Side-chain edits in a minibinder against a NifX-family protein

The target is a predicted Fe-Mo cluster-binding protein of the NifX family from Candidatus Kryptonia, possibly one domain of it: MKIAIPTDDGEHISDAFGHAHYFLITDEESKETELRHNSEAHEHHESHKHHQGHRHRRAEIIAETLKDVDVIITSHMGKPMIDKMLSEGKIIYVSPKSLKISDALKLYFEGKLRKIIQTLN

The starting design is a helical minibinder of 94 residues: SPAAAREKRDEYQQAFFDALKKEDPAALDLMEQTFAGGLGPSDVLEKLKDLGATSPEEFRARLLAVADRLPPEMRETAREVVEFDVSILRAALQ

Structure prediction before any mutation:
């Protein structure tokens, strides 16, 4: 399975998902790793001016960027993004904030991360 | 194996959330809202009052009541979820 982790420095999990500069992508089987750029990191600065349409577009763009990804490990994710990622068949796990990516992955492999469970709206 | 342990934990977590949705959907909704963020301390306190809870400890007790009605083998996993989500709620009150 391919795992995506939001990061700004390639070493620590970001406290933001949609605005992180990169996603670190790792393949659970091959252990191949890449740092994938997030085009949405630089296009927002007026967060409380943004409407639902803009948030929908960001979620669509990130879903395309992560089209090959099966699992997301993040410390935070807003509801519209959660809904989009789950609708795309992705599994979302919650990490403590600011962990090293290696520590977040260790918790994931140990089965210690909380899964985001889809619920009725 | 780690993969098997993760799948078992995911199954037990799903059972807990299904029980919450049936037995205490308002508490489940607050858990989801605190993870999604955007709640200030006054928002969290207002939503606690709407549930009939006055503190994070009362919210925790409410979640534990549901967790403790699960089959015995699921209770440890459900309690771990409760502690994690209550910790997020407490952080949102700061």
């Amino acid at each position: 399975m391919k795992i995506a982790i939001p990061t700004d420095d390639g070493e620590h999990i970001s406290d933001a998902f949609g605005h992180a500069h990169y996603f670190l992508i790792t393949d659970e089987e091959s252990k191949e790793t890449e740092l994938r750029h997030n085009s949405e990191a630089h296009e927002h600065h007026e967060s409380h001016k943004h409407h639902q349409g803009h948030r929908h577009r960001r979620a669509e763009i990130i879903a395309e960027t992560l089209k090959d990804v099966d699992v997301i490990i993040t410390s935070h994710m807003g509801k519209p993004m959660i809904d989009k990622m789950l609708s795309e068949g992705k599994i979302i796990y919650v990490s403590p904030k600011s962990l090293k990516i290696s520590d977040a992955l260790k918790l994931y492999f140990e089965g210690k991360l909380r899964k985001i469970i889809q619920t009725l709206n | 194996s780690p993969a098997a342990a993760r799948e078992k934990r995911d199954e037990y977590q799903q059972a807990f959330f299904d029980a919450l949705k049936k037995e205490d959907p308002a508490a489940l909704d607050l858990m989801e809202q605190t993870f999604a963020g955007g709640l200030g301390p006054s928002d969290v306190l207002e939503k606690l009052k709407d549930l009939g809870a006055t503190s994070p400890e009362e919210f925790r007790a409410r979640l534990l009541a549901v967790a403790d009605r699960l089959p015995p083998e699921m209770r440890e996993t459900a309690r771990e979820v409760v502690e994690f989500d209550v910790s997020i709620l407490r952080a949102a009150l700061q």

The site comprises the target's Thr74 to Lys79, nearby Ile82, the strand and loop from Ile92 to Lys97, and the tail from Lys112 to Leu120. The binder meets it with its first, second and fifth helices. All structures and effects described here are unverified predictions from a structural model. Each mutant is made from, and compared with, the best design so far, called the incumbent.

The first mutant changes Pro2 to Glu and Ala36 to Arg. Pro2 grazes the target's Phe109, while the backbone of Ala36 hydrogen-bonds to target His76. The variant is predicted to be affinity-enhancing and becomes the incumbent. Glu2 remains peripheral, whereas Arg36 keeps the backbone bond and rests against target Lys79 and Ile82. Its long aliphatic stem may cover surface that alanine cannot reach, although neither edit is tested alone.

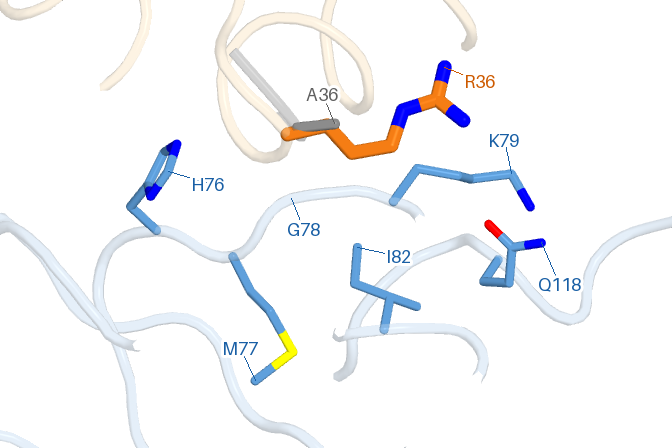
Ala36 to Arg beside target His76, Lys79 and Ile82, with the old side chain gray, the new one orange and target residues blue. Throughout, dashed lines are the polar contacts of just the one model drawn; the text follows the consensus of the predictions, so the two can differ.

The next mutant combines Phe17 to Gln, Leu28 to Glu, Met31 to Lys and Asp85 to Asn. The three hydrophobic residues lie against target Ile117, Phe17 also meets target Arg114, and Asp85 forms a salt bridge with that arginine. Together the edits are likely detrimental to predicted binding. The pose shifts and none of the new residues holds a steady contact, plausibly because both a nonpolar patch and a charge pair are gone.

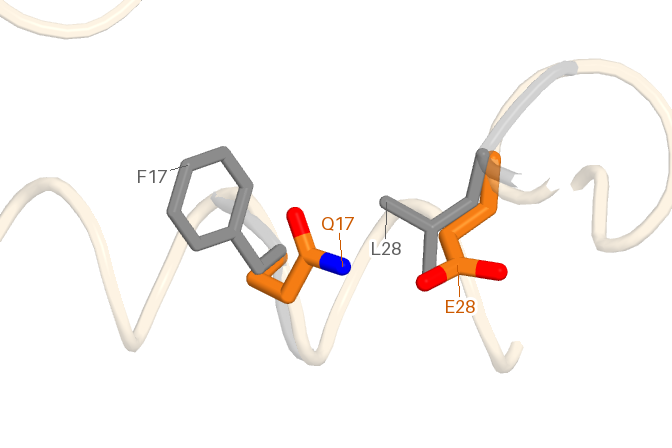
Phe17 to Gln and Leu28 to Glu, with the old binder laid onto the new pose and no target residue close enough to draw.

Asp18 to Glu lengthens a binder residue that has no steady contact with the target. This mutant is expected to bind less avidly than the incumbent. Glu18 only brushes target Leu120, while binder Arg6 loses a hydrogen bond to the backbone of target Tyr108 and binder Met31 leaves target Ile117. The local contacts do not explain these changes.

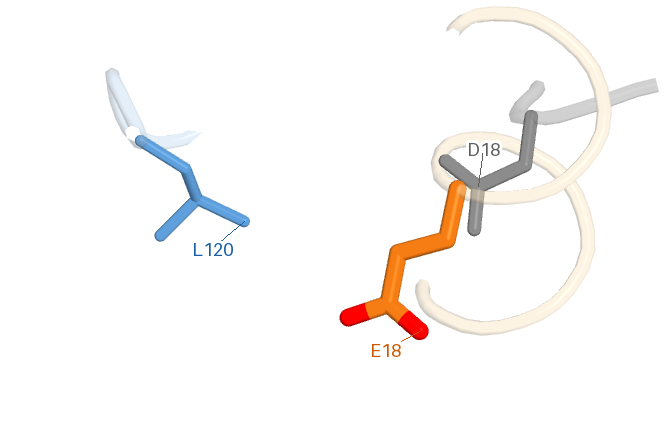
Asp18 to Glu beside target Leu120.

Asp18 to Glu is then paired with Phe17 to Tyr, which adds a hydroxyl to the ring lying on target Arg114 and Ile117. The pair decreases the binder's computed affinity. Tyr17 keeps that packing and hydrogen-bonds to Arg114, but Glu18 finds no partner, and binder Phe35 loses its backbone bond to target Met77. The new bond apparently fails to offset losses elsewhere.

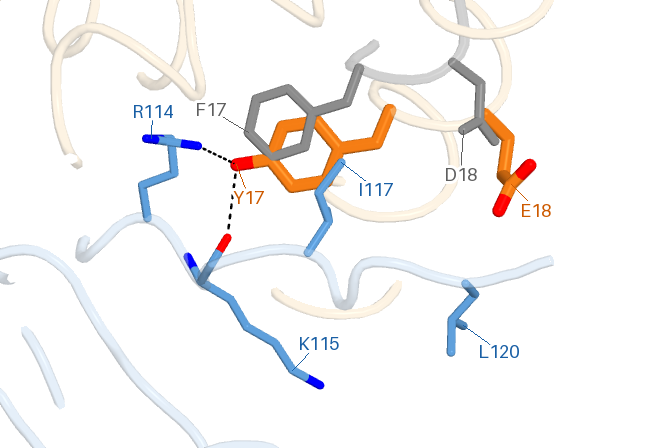
Phe17 to Tyr and Asp18 to Glu near target Arg114, Ile117 and Leu120.

Another mutant joins Glu2 to Ser, Glu32 to Gln, Asp85 to Asn and Ile88 to Val. Glu2, Glu32 and Ile88 lightly touch target Phe109, Ile117 and Val94, respectively, and Asp85 pairs with target Arg114. The predicted effect on binding is a severe impairment. The model cannot place the binder reliably. Loss of the salt bridge is a reasonable suspect, since both mutants carrying Asn85 fare worse, but each has other edits.

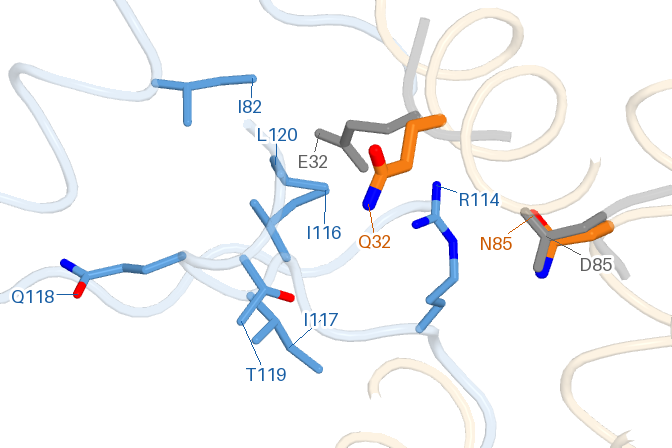
Glu32 to Gln and Asp85 to Asn near target Arg114, Ile117 and Thr119.

The following mutant carries Arg6 to Glu, Arg9 to Ala, Gln14 to Arg and Ala91 to Gln. Arg6 pairs with target Glu28 and bonds to the backbone of target Tyr108, and Arg9 bonds to that of target Gly111. Gln14 skims target Thr119, and Ala91 has no steady partner. Per the model, this set probably enhances recognition, and it replaces the incumbent.

The pose shifts and Ala9 makes no steady contact. Glu6 now forms a salt bridge with target Lys115, Arg14 lies along target Ile117, and Gln91 rests on target Pro96 and Lys97, bonding to the latter's backbone. An acid facing the basic tail and a longer reach from the fifth helix could both help, but their shares cannot be separated.

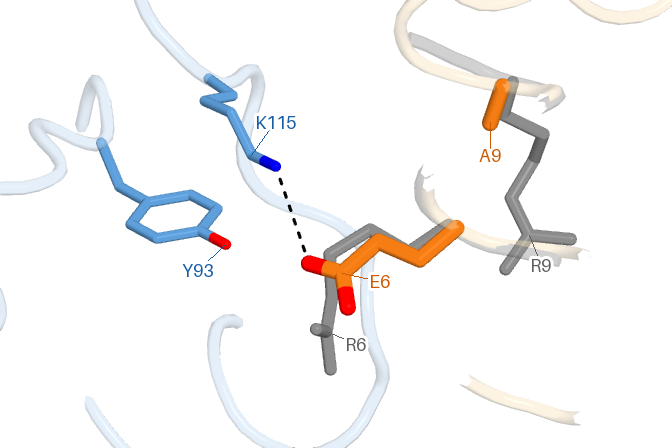
Arg6 to Glu and Arg9 to Ala near target Tyr93 and Lys115, with the old binder laid onto the new pose.

Leu28 to Phe enlarges a second-helix residue that has no steady target contact in this pose. The variant is predicted to be affinity-lowering. Phe28 does reach target Thr119, and the binder's first helix gains contacts with target Arg114 and Leu120. These additions do not account for the decline, and they show that more contact need not mean a better prediction.

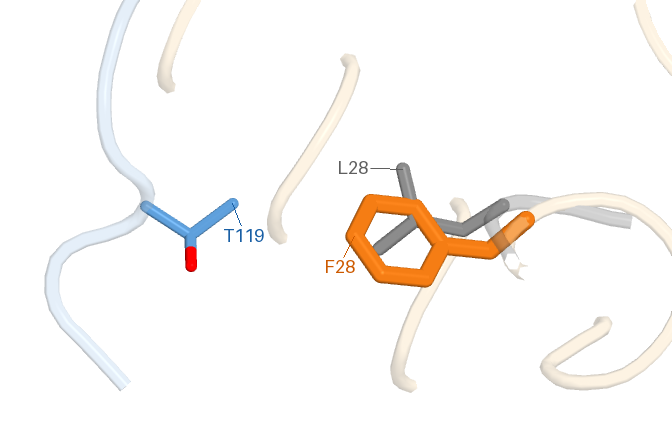
Leu28 to Phe beside target Thr119.

Glu32 to Gln, now alone, removes the charge from a side chain that grazes target Thr119 and Leu120. Relative to the incumbent, it is likely beneficial for modelled binding, and it is carried forward. Gln32 has no steady contact, so no new interaction explains the gain. A neutral amide may simply be easier to accommodate near the end of the target chain than an unpaired acid.

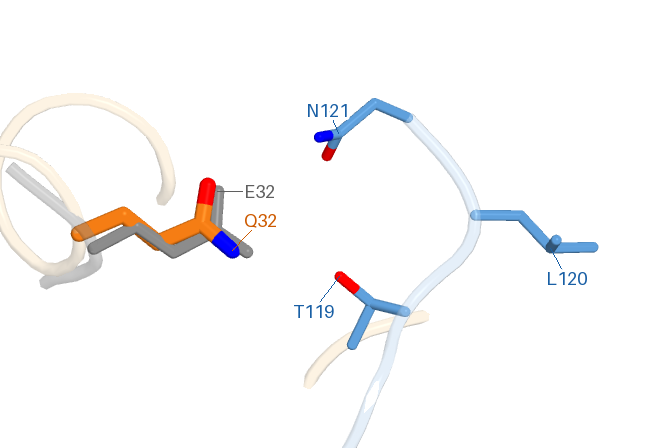
Glu32 to Gln near target Thr119, Leu120 and Asn121.

Glu6 to Trp and Gln91 to Tyr put aromatic rings in place of the salt bridge to target Lys115 and the contacts with target Pro96 and Lys97. The mutant is expected to bind far less avidly than the incumbent. No dependable pose emerges. Tryptophan cannot supply the charge and tyrosine may fit the loop poorly, so either edit could be responsible.

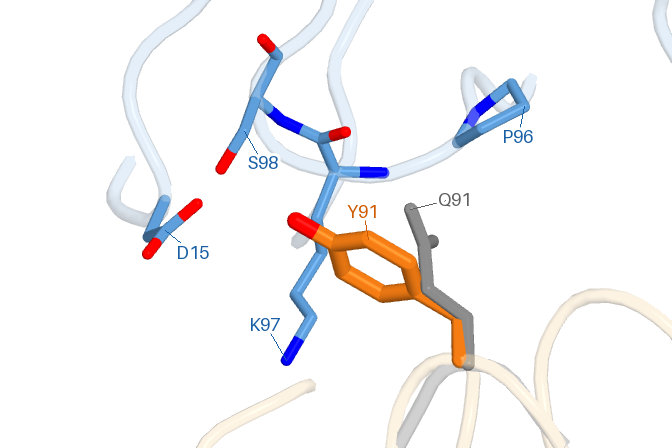
Gln91 to Tyr near target Pro96 and Lys97, with the mutant laid onto the earlier design's pose.

Phe17 to Tyr returns with Phe84 to Tyr. Here Phe17 contacts target Thr119, and Phe84 sits against target Val94, Leu113 and Arg114. The two hydroxyls together sharply decrease the binder's predicted affinity. Tyr84 keeps its neighbours and bonds to the backbone of Val94, while Tyr17 moves to target Gln118 and binder Arg36 loses its backbone bond to target His76. Accommodating the polar groups may disturb the fit elsewhere.

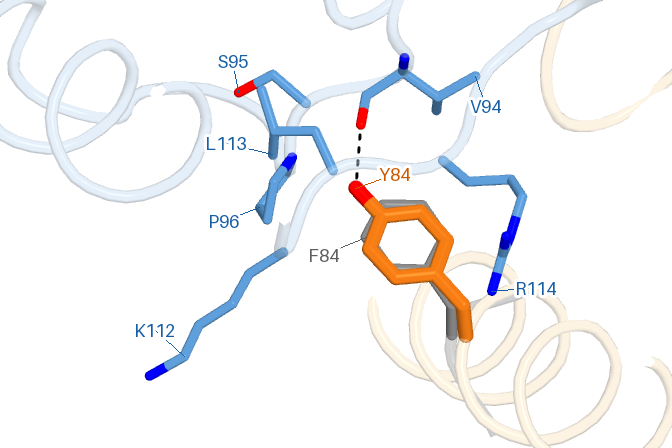
Phe84 to Tyr among target Val94, Leu113 and Arg114.

Asp18 to Glu is next combined with Gly38 to Lys. Asp18 still lacks a steady partner, and Gly38, in a binder loop, just reaches target His76. The model indicates a probable improvement in binding, and this mutant becomes the incumbent. Lys38 lies against His76, while binder Glu18 and Lys21 settle on target Leu120 and Gln32 bonds to its backbone. Since Glu18 was unfavorable earlier, the gain may come from the lysine, or the altered pose may now suit glutamate.

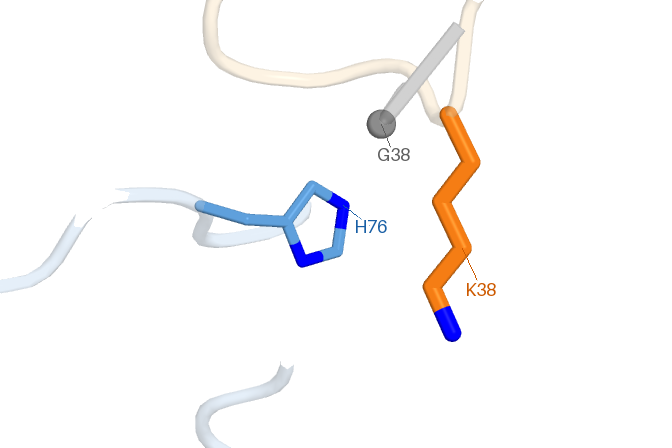
Gly38 to Lys beside target His76.

A further mutant makes the edits Arg14 to Leu, Phe35 to Ile, Val81 to Ile and Phe84 to Asn. Arg14 lies on target Ile117 and Gln118, Val81 on target Arg114, and Phe84 on target Val94, Leu113 and Arg114. Phe35 fills a pocket lined by target Thr74 through Met77, Ile82, Ile92, Val94 and Ile116. Per the model, the combination probably impairs recognition severely. The binder has no reliable placement, perhaps because both rings are removed from largely nonpolar surroundings.

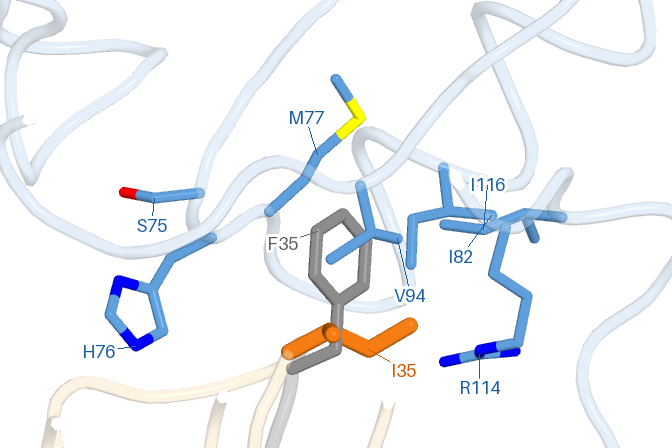
Phe35 to Ile among target His76, Met77, Ile82, Val94 and Ile116.

Phe35 to Gln changes only that pocket residue, whose backbone also bonds to the backbone of target Met77. The variant is predicted to be strongly affinity-lowering. This edit alone leaves the model without a credible pose. Glutamine can still offer the backbone bond, so the loss points to the large hydrophobic ring as an anchor, consistent with the preceding Ile35 mutant.

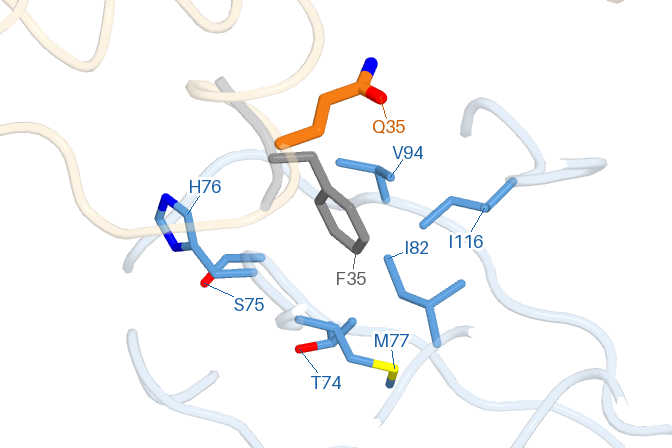
Phe35 to Gln among target Thr74, Met77, Ile82, Val94 and Ile116.

Gly37 to Asn and Ile88 to His alter a loop residue that brushes target His76 and a fifth-helix residue resting on target Pro96. The pair is likely very detrimental to computed binding. The pose becomes uncertain. Glycine may permit a turn that other residues strain, or a polar ring may suit the proline less well than isoleucine does.

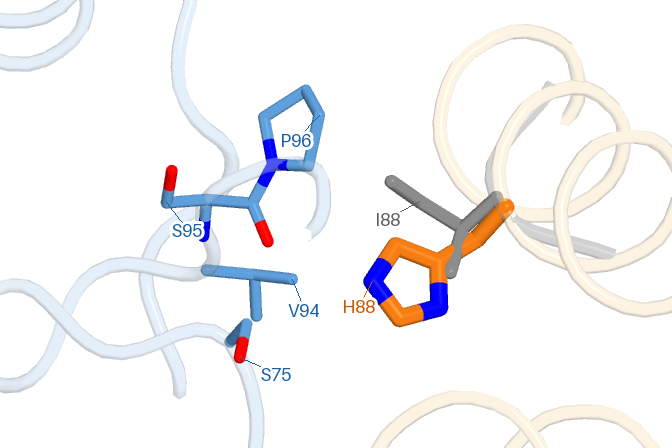
Ile88 to His near target Val94 and Pro96, with the mutant laid onto the earlier design's pose.

Glu6 to Gly and Leu28 to Tyr replace the partner of target Lys115 and a leucine that now contacts target Leu120. This mutant should, by the model, bind much less avidly than the incumbent. It cannot be positioned with confidence. Glycine removes the salt bridge and tends to weaken helices, while tyrosine recalls the unfavorable aromatic tried earlier at position 28.

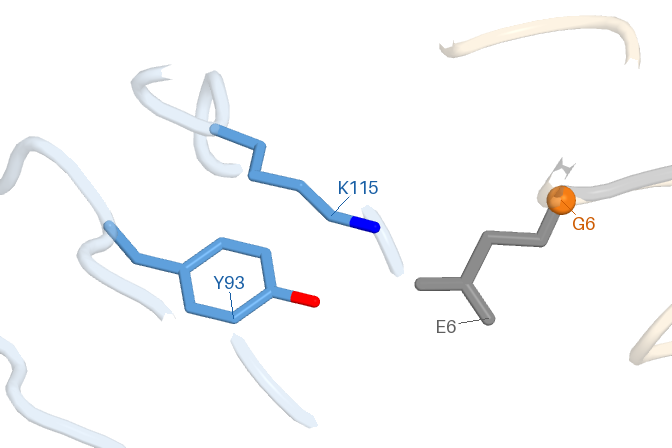
Glu6 to Gly near target Tyr93 and Lys115, with the mutant laid onto the earlier design's pose.

Another set comprises Asp10 to Ile, Arg14 to Trp, Phe17 to Trp and Phe84 to Gln. Asp10 pairs with target Lys115, Arg14 lies on target Ile117 and Gln118, Phe17 meets target Leu120, and Phe84 covers target Val94, Leu113 and Arg114. These edits greatly decrease the binder's modelled affinity. No trustworthy pose remains, and the lost charge pair, added bulk and missing ring at position 84 are all possible causes.

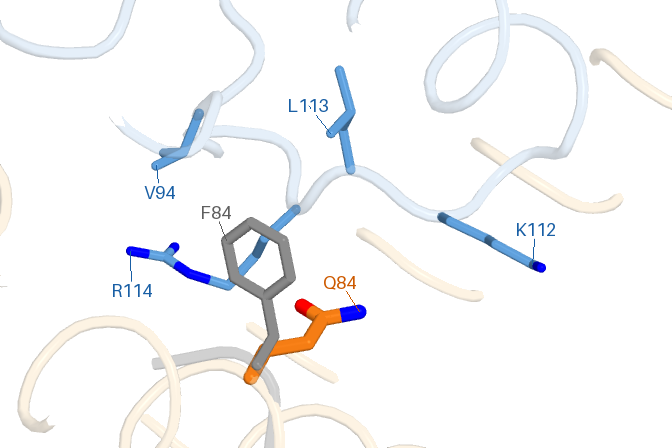
Phe84 to Gln near target Val94, Leu113 and Arg114, with the mutant laid onto the earlier design's pose.

Glu6 to Ala is combined with Gly37 to Ser, Leu39 to Ile and Ile88 to Tyr. Glu6 pairs with target Lys115, Gly37 and Leu39 graze target His76 and Lys97, respectively, and Ile88 rests on target Pro96. The prediction is a probable large impairment of binding. Again the placement is unresolved. Positions 6, 37 and 88 have each been changed in other poorly scoring mutants, but never alone, so the cause stays open.

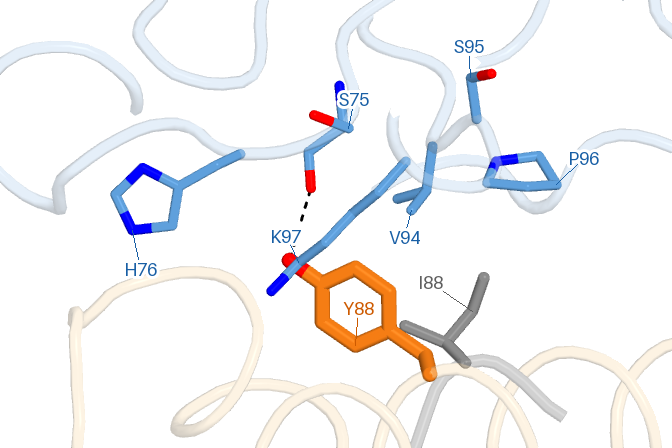
Ile88 to Tyr near target Val94, Pro96 and Lys97.

The best design is therefore the incumbent established by Asp18 to Glu with Gly38 to Lys. It also retains Glu2, Glu6, Ala9, Arg14, Gln32, Arg36 and Gln91, has a confidently modelled interface, and is predicted to bind far better than the starting design: SEAAAEEKADEYQRAFFEALKKEDPAALDLMQQTFRGKLGPSDVLEKLKDLGATSPEEFRARLLAVADRLPPEMRETAREVVEFDVSILRQALQ

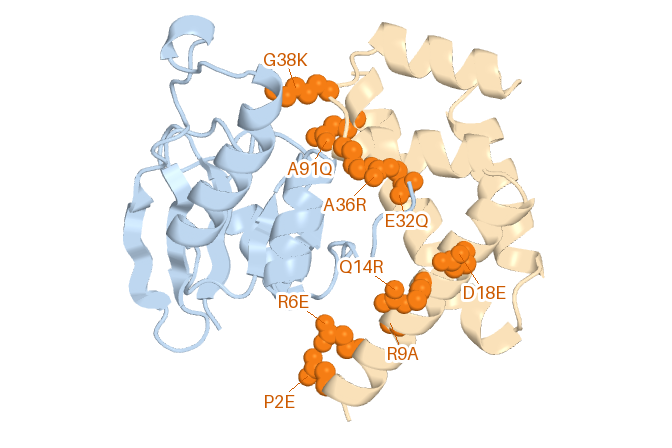
The final complex, with the target pale blue, the binder pale orange and side chains that differ from the start shown as orange spheres.

The predictions favor, most clearly, phenylalanine at binder position 35, filling the pocket around target Met77, Ile82, Val94 and Ile116. Long side chains at binder positions 36 and 38 extend this contact over target His76 and Lys79. On evidence from combined edits, the target's basic tail appears to suit acids: binder Glu6 and Asp10 for Lys115, and Asp85 for Arg114. Binder Phe84 and Ile88 supply nonpolar cover for target Val94, Leu113 and Pro96, with Gln91 bonding to the backbone of target Lys97. Around target Ile117 and Leu120, the favored binder residues are Arg14, Phe17, Leu28 and a neutral Gln32.

The predictions argue against a polar residue at binder position 35 and an aromatic at 28. Less certainly, they discourage removing those acids, replacing Gly37 or Ile88, or putting tyrosine at 17 or 84, where an added hydrogen bond came with weaker predicted binding.